# Tuning an antibody against the molybdopterin synthase sulfur carrier subunit

The landmark of this site is a phenylalanine in a surface loop, an aromatic ring that follows a glutamine and a glutamate. It belongs to the target, the bacterial molybdopterin synthase sulfur carrier subunit, and the binder is an antibody Fv. All structures and binding effects here are computed, and none is measured.

Target sequence: MAVAIAVRVRLFARLREVAGTETEALRVPPGSTLAEVYDTLCGKHPALPHRESVRSALNQEFADWSATVAEGDEVAFIPPVSGGLRCATT

Starting Fv: VH: EVQLVESGGGLVQPGRSLTLSCGASGFTVSQHAMHWVRQAPGKGLEWVSGIYPYPDRTGYADSVKGRFIISRDNAKNSLYLHMRSLTAEDTALYYCAKISLLPSPADENKHYWGQGTLVTVSS VL: QSVLTQPPSVSAAPGQKVAISCSGSTSDDDDILVSWYQQFPGTAPKLLLYDSDKRPSGIPDRFSGSKSGTSATLGITGLQTGDEAVYFCSTVDSTKELLLFGGGTKLTVL

Numbering runs sequentially along each chain, without an antibody numbering scheme. At the start, heavy-chain CDR-H2 and CDR-H3 cover much of the target's L58 to D64 stretch, and light-chain CDR-L3 meets target R55 and that phenylalanine, F62. Each trial modifies the running best and is compared with it.

## Trial 1: light-chain S94T

S94T is a predicted gain and becomes the running best. In CDR-L3, threonine keeps serine's backbone hydrogen bond to target R55 and its contact with F62, while heavy-chain P103 picks up target F12. The added methyl may improve the fit beside the F62 ring.

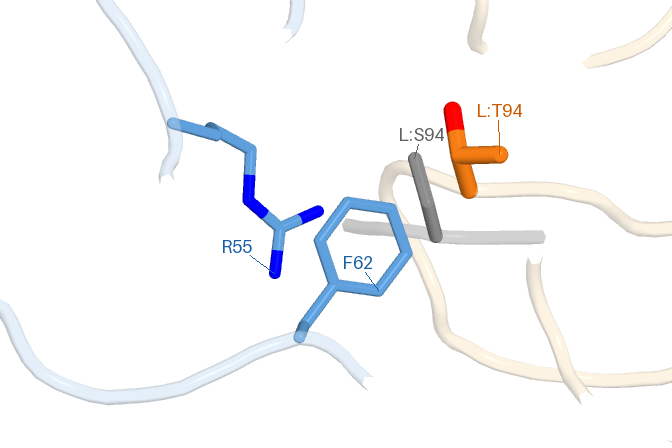
Light-chain S94T beside target R55 and F62, with the old side chain gray, the new one orange and target residues blue. Only one of the repeated predictions is pictured each time, with dashes for its possible hydrogen bonds; the text follows the consensus of the predictions, so the two can differ.

## Trial 2: heavy-chain R57W

R57W is predicted to be harmful and is dropped. The CDR-H2 arginine hydrogen-bonds to the backbone of target F62. The tryptophan variant cannot be placed reliably, so the cause is uncertain.

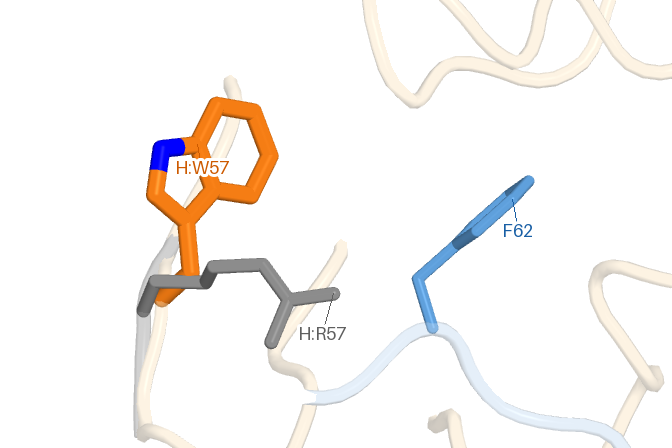
Heavy-chain R57W laid onto the earlier pose, near target F62.

## Trial 3: heavy-chain L101I

L101I gives a predicted loss and is not kept. This CDR-H3 position still touches target F62, but its backbone hydrogen bond moves from E61 to Q60, and heavy-chain Y54 loses target L58. Light-chain L33 gains target F12, so the contacts tell a mixed story.

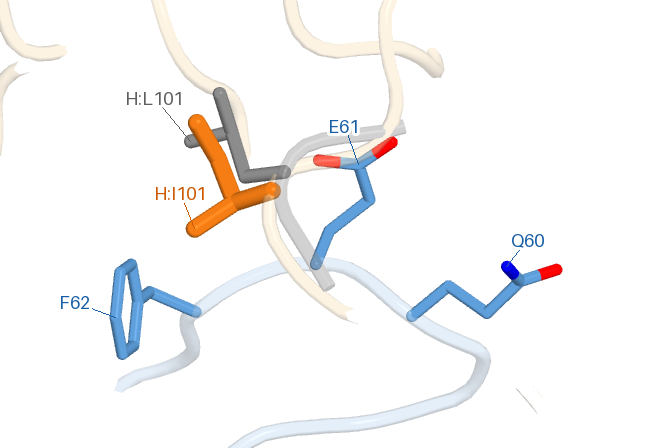
Heavy-chain L101I with target Q60, E61 and F62.

## Trial 4: heavy-chain P53K

P53K is predicted to be helpful and is carried forward. The CDR-H2 proline rests against target E61, whereas lysine hydrogen-bonds to it through the backbone, plausibly using the amide hydrogen that proline lacks. The pose also shifts: heavy-chain S100 and L101 release E61, and heavy-chain D107 reaches target Q60. The benefit may therefore extend beyond the new bond.

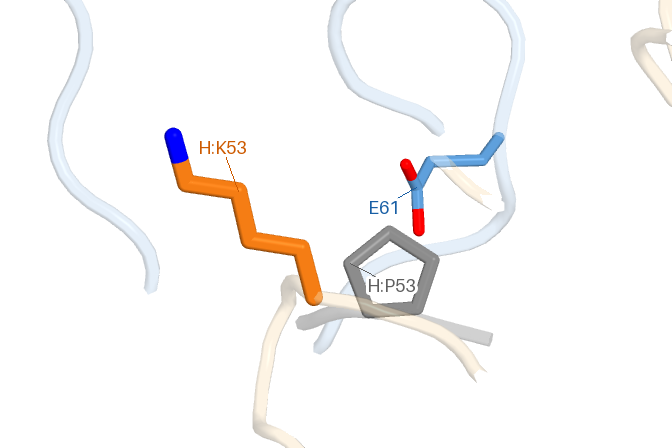
Heavy-chain P53K next to target E61.

## Trial 5: heavy-chain L102I + D107T, light-chain L33I + T95S

Together, L102I + D107T + L33I + T95S bring a large predicted gain, making a new running best with a shifted pose. In CDR-H3, heavy-chain I102 keeps leucine's contacts with target Q60, F62 and I78, adds F12 and A57, and pairs backbones with Q60. Heavy-chain D107 only leaned on Q60, but T107 hydrogen-bonds to both Q60 and target E74, an acid that would tend to repel aspartate.

Light-chain I33 stays against target F12, and light-chain S95 makes a backbone hydrogen bond to target R55 where threonine had no lasting contact. No single mutation can be given the credit.

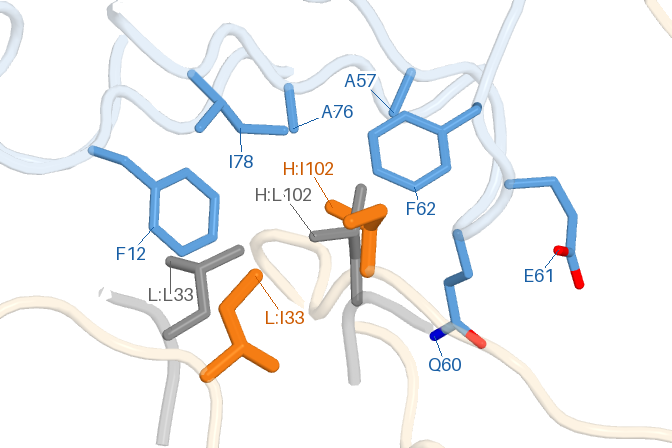
Heavy-chain L102I and light-chain L33I among target F12, A57, Q60, F62 and I78.

## Trial 6: heavy-chain A33I

A large predicted loss rules out A33I. Both residues touch target E61 from CDR-H1, but the pose moves, heavy-chain S100 and L101 lose their hydrogen bonds to target Q60, and heavy-chain I102 leaves target A57. There is probably too little room for isoleucine.

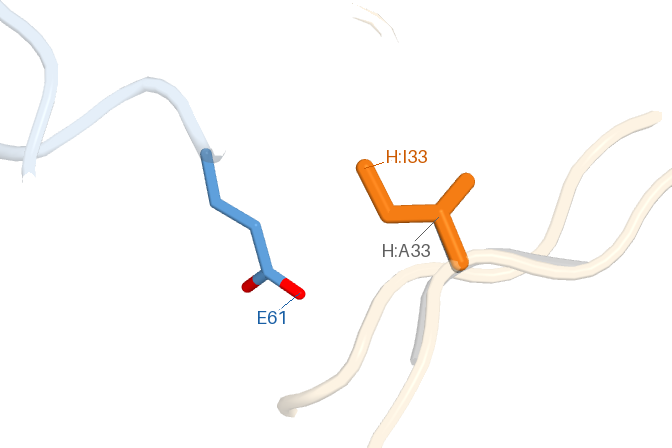
Heavy-chain A33I at target E61, with the old binder laid onto the new pose.

## Trial 7: light-chain D29S

D29S is predicted to be harmless but no improvement, so the running best stands. The CDR-L1 aspartate only grazes target V81 and serine has no persistent partner, which suggests little is at stake.

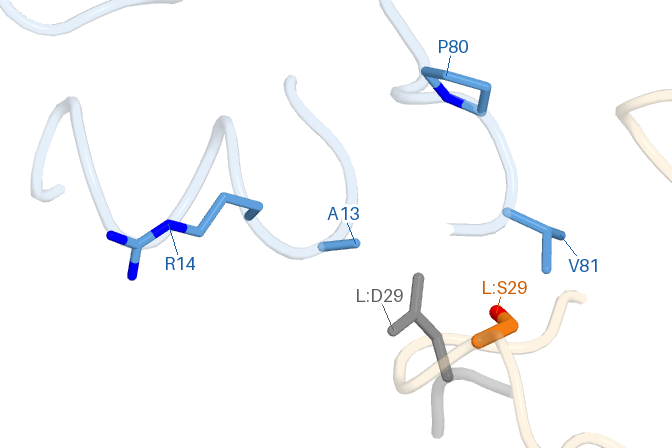
Light-chain D29S near target A13, R14, P80 and V81.

## Trial 8: heavy-chain Y54R

Y54R is set aside as a predicted loss. The CDR-H2 tyrosine lies against target L58 and A63 and pairs backbones with D64. Arginine trades all this for a salt bridge to D64, and heavy-chain S100 and L101 lose their bonds to target Q60. Charge pairing seems a poor substitute for the ring's fit.

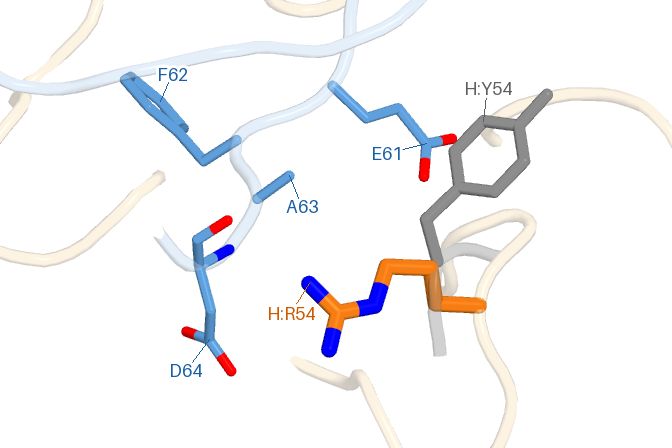
Heavy-chain Y54R near target F62, A63 and D64, with the old binder laid onto the new pose.

## Trial 9: heavy-chain R57L

R57L is predicted to be harmful and goes no further. Arginine now just brushes target F62 and A63, leucine makes no stable contact, and light-chain D31 slips off target F12. These small changes don't clearly explain the result.

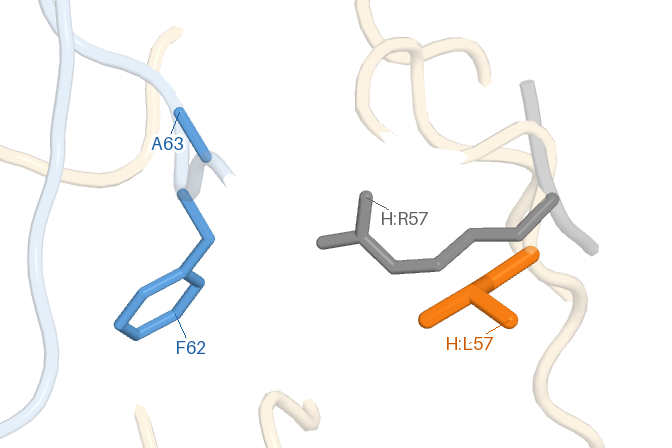
Heavy-chain R57L beside target F62 and A63.

## Trial 10: heavy-chain P103Y + S104R + P105Q + T107Q

P103Y + S104R + P105Q + T107Q is predicted to be very harmful and is discarded. The pose shifts, though heavy-chain Y103 still meets target F12. Heavy-chain R104 gives up serine's hydrogen bonds to target Q60 and E74, bridging to E22 but approaching the like-charged R16.

Heavy-chain Q105 touches target Q60 instead of proline's patch of R8, V9, R10 and E74, and heavy-chain Q107 loses threonine's hydrogen bonds. The CDR-H3 tip apparently loses its fit, though the blame can't be divided.

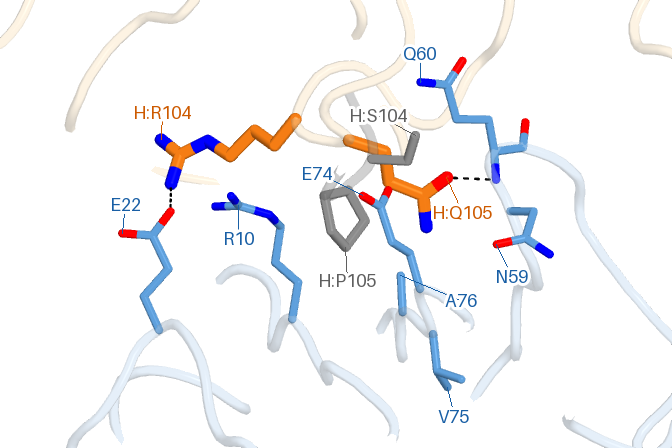
Heavy-chain P105Q and S104R near target R10, E22, Q60 and E74, with the old binder laid onto the new pose.

## Trial 11: heavy-chain N109T

N109T makes no real predicted difference and is not adopted. Either side chain hydrogen-bonds to target Q60 from CDR-H3. Heavy-chain S100 and E108 lose their bonds to Q60 without evident cost.

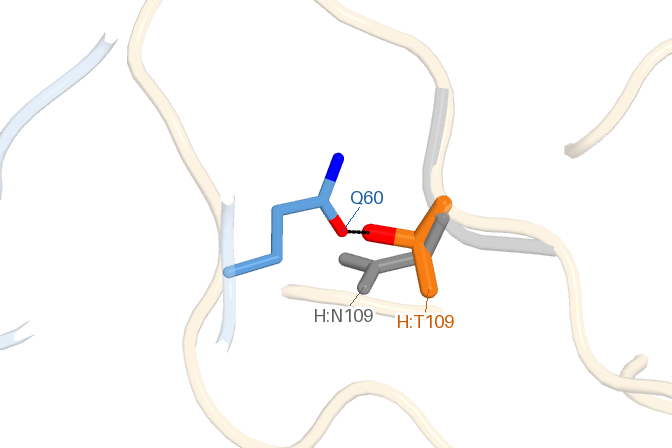
Heavy-chain N109T with target Q60.

## Trial 12: heavy-chain L101I

On the current running best, L101I is again a predicted loss and is dropped. Backbone pairing with target Q60 survives but the F62 contact goes, and heavy-chain R57's new bonds to target A63 and D64 don't compensate. Since the F62 contact survives in trial 3, leucine's shape may matter beyond that contact.

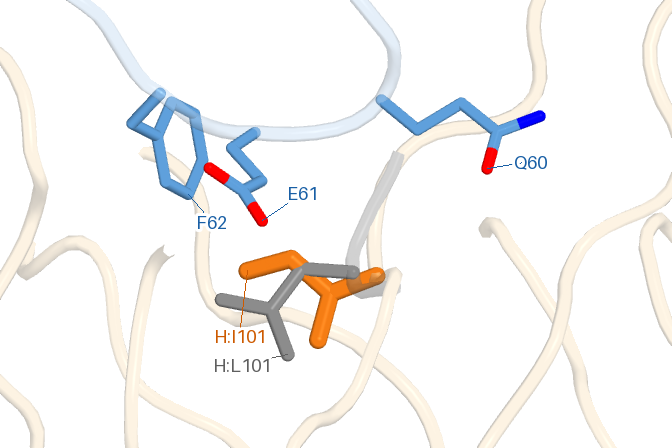
Heavy-chain L101I against target Q60, E61 and F62.

## Trial 13: heavy-chain Y54S + T107S, light-chain D30G + S95R

Y54S + T107S + D30G + S95R produces a large predicted loss and is rejected. Heavy-chain S54 loses tyrosine's hold on target L58, A63 and D64, while heavy-chain S107 bonds to target Q60 but no longer E74. Light-chain G30 loses a faint contact with target R16, and light-chain R95 keeps the backbone bond to target R55. The heavy-chain changes look likelier culprits, but neither is isolated.

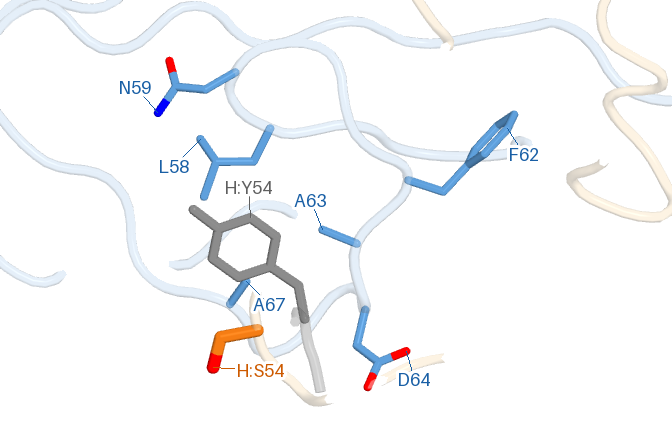
Heavy-chain Y54S near target L58, A63 and D64.

## Trial 14: heavy-chain S100T + L101M, light-chain T26K + E97D

S100T + L101M + T26K + E97D is predicted to be harmful, leaving the running best unchanged. Heavy-chain T100 and M101 still touch target Q60 and F62, respectively, but both lose their hydrogen bonds to Q60. Light-chain K26 skims target V81, and light-chain D97 stays on F62 while adding a salt bridge to R55. The lost bonds may outweigh that bridge, although the effects are entangled.

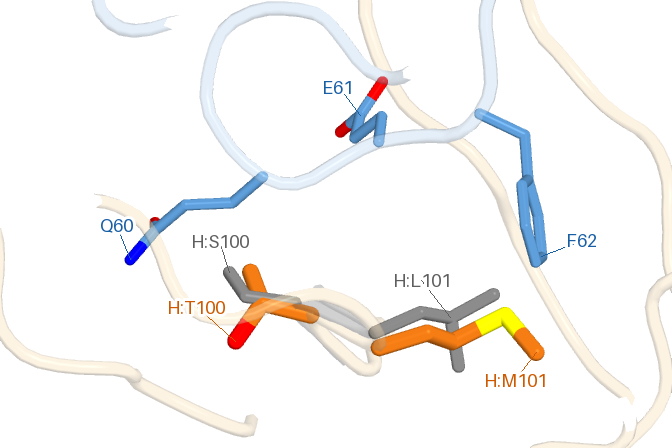
Heavy-chain L101M and S100T with target Q60, E61 and F62.

## Trial 15: light-chain S95L

S95L is predicted to be neutral, so serine stays. Leucine exchanges the backbone hydrogen bond to target R55 for contact with target P80, suggesting that this bond is replaceable.

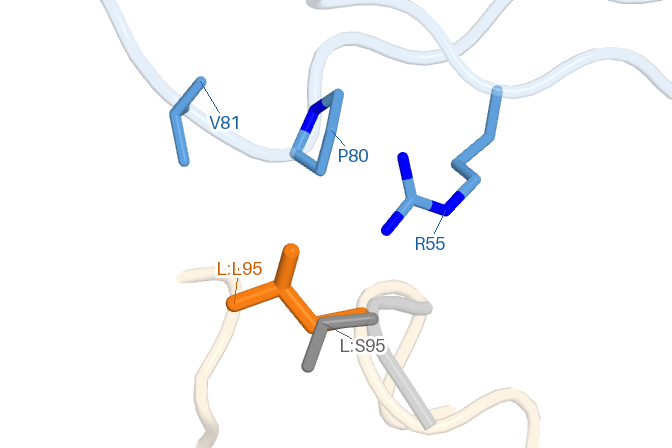
Light-chain S95L near target R55, P80 and V81.

## Trial 16: heavy-chain P103G

With P103G comes a large predicted loss, and proline stays. Glycine gains a backbone hydrogen bond to target R10 but gives up F12, and light-chain D31 loses target F12, A13 and R16. Proline probably both covers the F12 ring and holds CDR-H3 in shape.

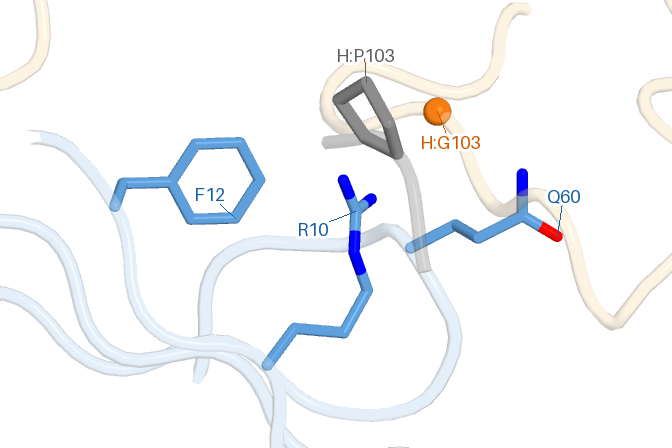
Heavy-chain P103G with target R10, F12 and Q60.

## Trial 17: light-chain D51E

D51E is a predicted loss and is left behind. Both acids form a salt bridge from CDR-L2 to target R10, but the longer glutamate also comes close to target E22. Repulsion there is a plausible cause.

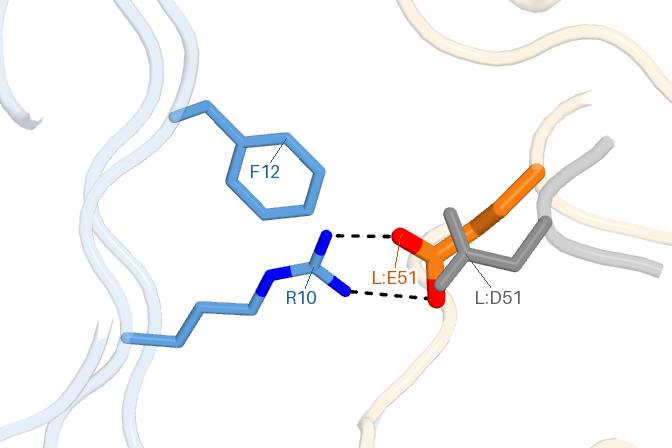
Light-chain D51E beside target R10 and F12.

## Trial 18: heavy-chain I102Y

I102Y is predicted to be strongly harmful and is not kept. Tyrosine retains target F12 and Q60 but abandons A57, F62 and I78 for R10, A76 and a hydrogen bond to E74. The pose shifts, and heavy-chain P103 and S104 lose contacts too. The ring seems too large for isoleucine's hydrophobic niche.

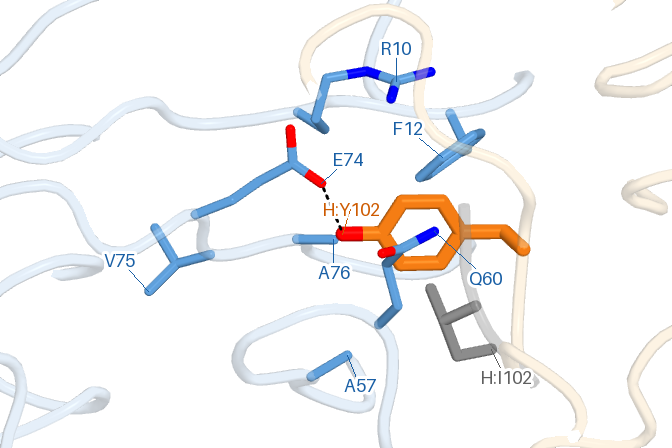
Heavy-chain I102Y among target R10, F12, A57, Q60, E74 and A76.

## What this target wants from a binder

The overall best comes from trial 5 and carries heavy-chain P53K + L102I + D107T and light-chain L33I + S94T + T95S. It is a large predicted gain over the start, with a confidently modelled interface.

Final Fv: VH: EVQLVESGGGLVQPGRSLTLSCGASGFTVSQHAMHWVRQAPGKGLEWVSGIYKYPDRTGYADSVKGRFIISRDNAKNSLYLHMRSLTAEDTALYYCAKISLIPSPATENKHYWGQGTLVTVSS VL: QSVLTQPPSVSAAPGQKVAISCSGSTSDDDDIIVSWYQQFPGTAPKLLLYDSDKRPSGIPDRFSGSKSGTSATLGITGLQTGDEAVYFCSTVDTSKELLLFGGGTKLTVL

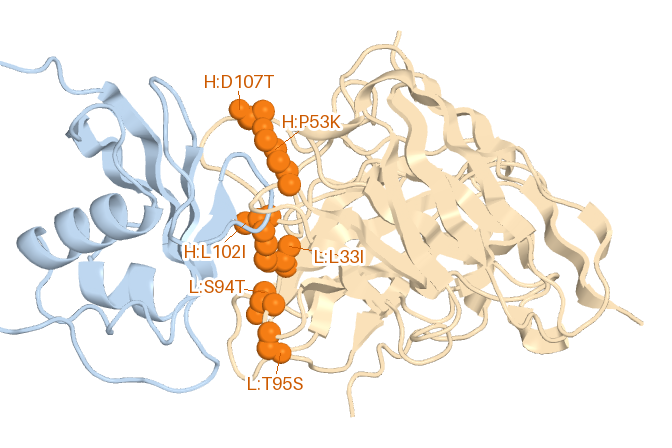
The final complex, with the target pale blue, the binder pale orange and side chains that differ from the start as orange spheres.

The predictions favor a compact aliphatic residue at heavy-chain 102, nestled among target F12, A57, F62 and I78. Around it, they favor heavy-chain L101 and light-chain T94 against F62, and heavy-chain P103 against F12. Target Q60 and E74 anchor the CDR-H3 hydrogen bonds, made by backbone groups and small polar residues such as heavy-chain S104 and T107.

Elsewhere, the models prefer a small residue at heavy-chain 33, tyrosine at 54, lysine over proline at 53 and arginine at 57, plus a short acid at light-chain 51 facing target R10. Light-chain 29 and 95 and heavy-chain 109 tolerate the single swaps tried. The predictions argue against adding bulk at heavy-chain 33 or 102, putting glycine at 103, extending an acid toward target E22, or sacrificing close packing for a new salt bridge.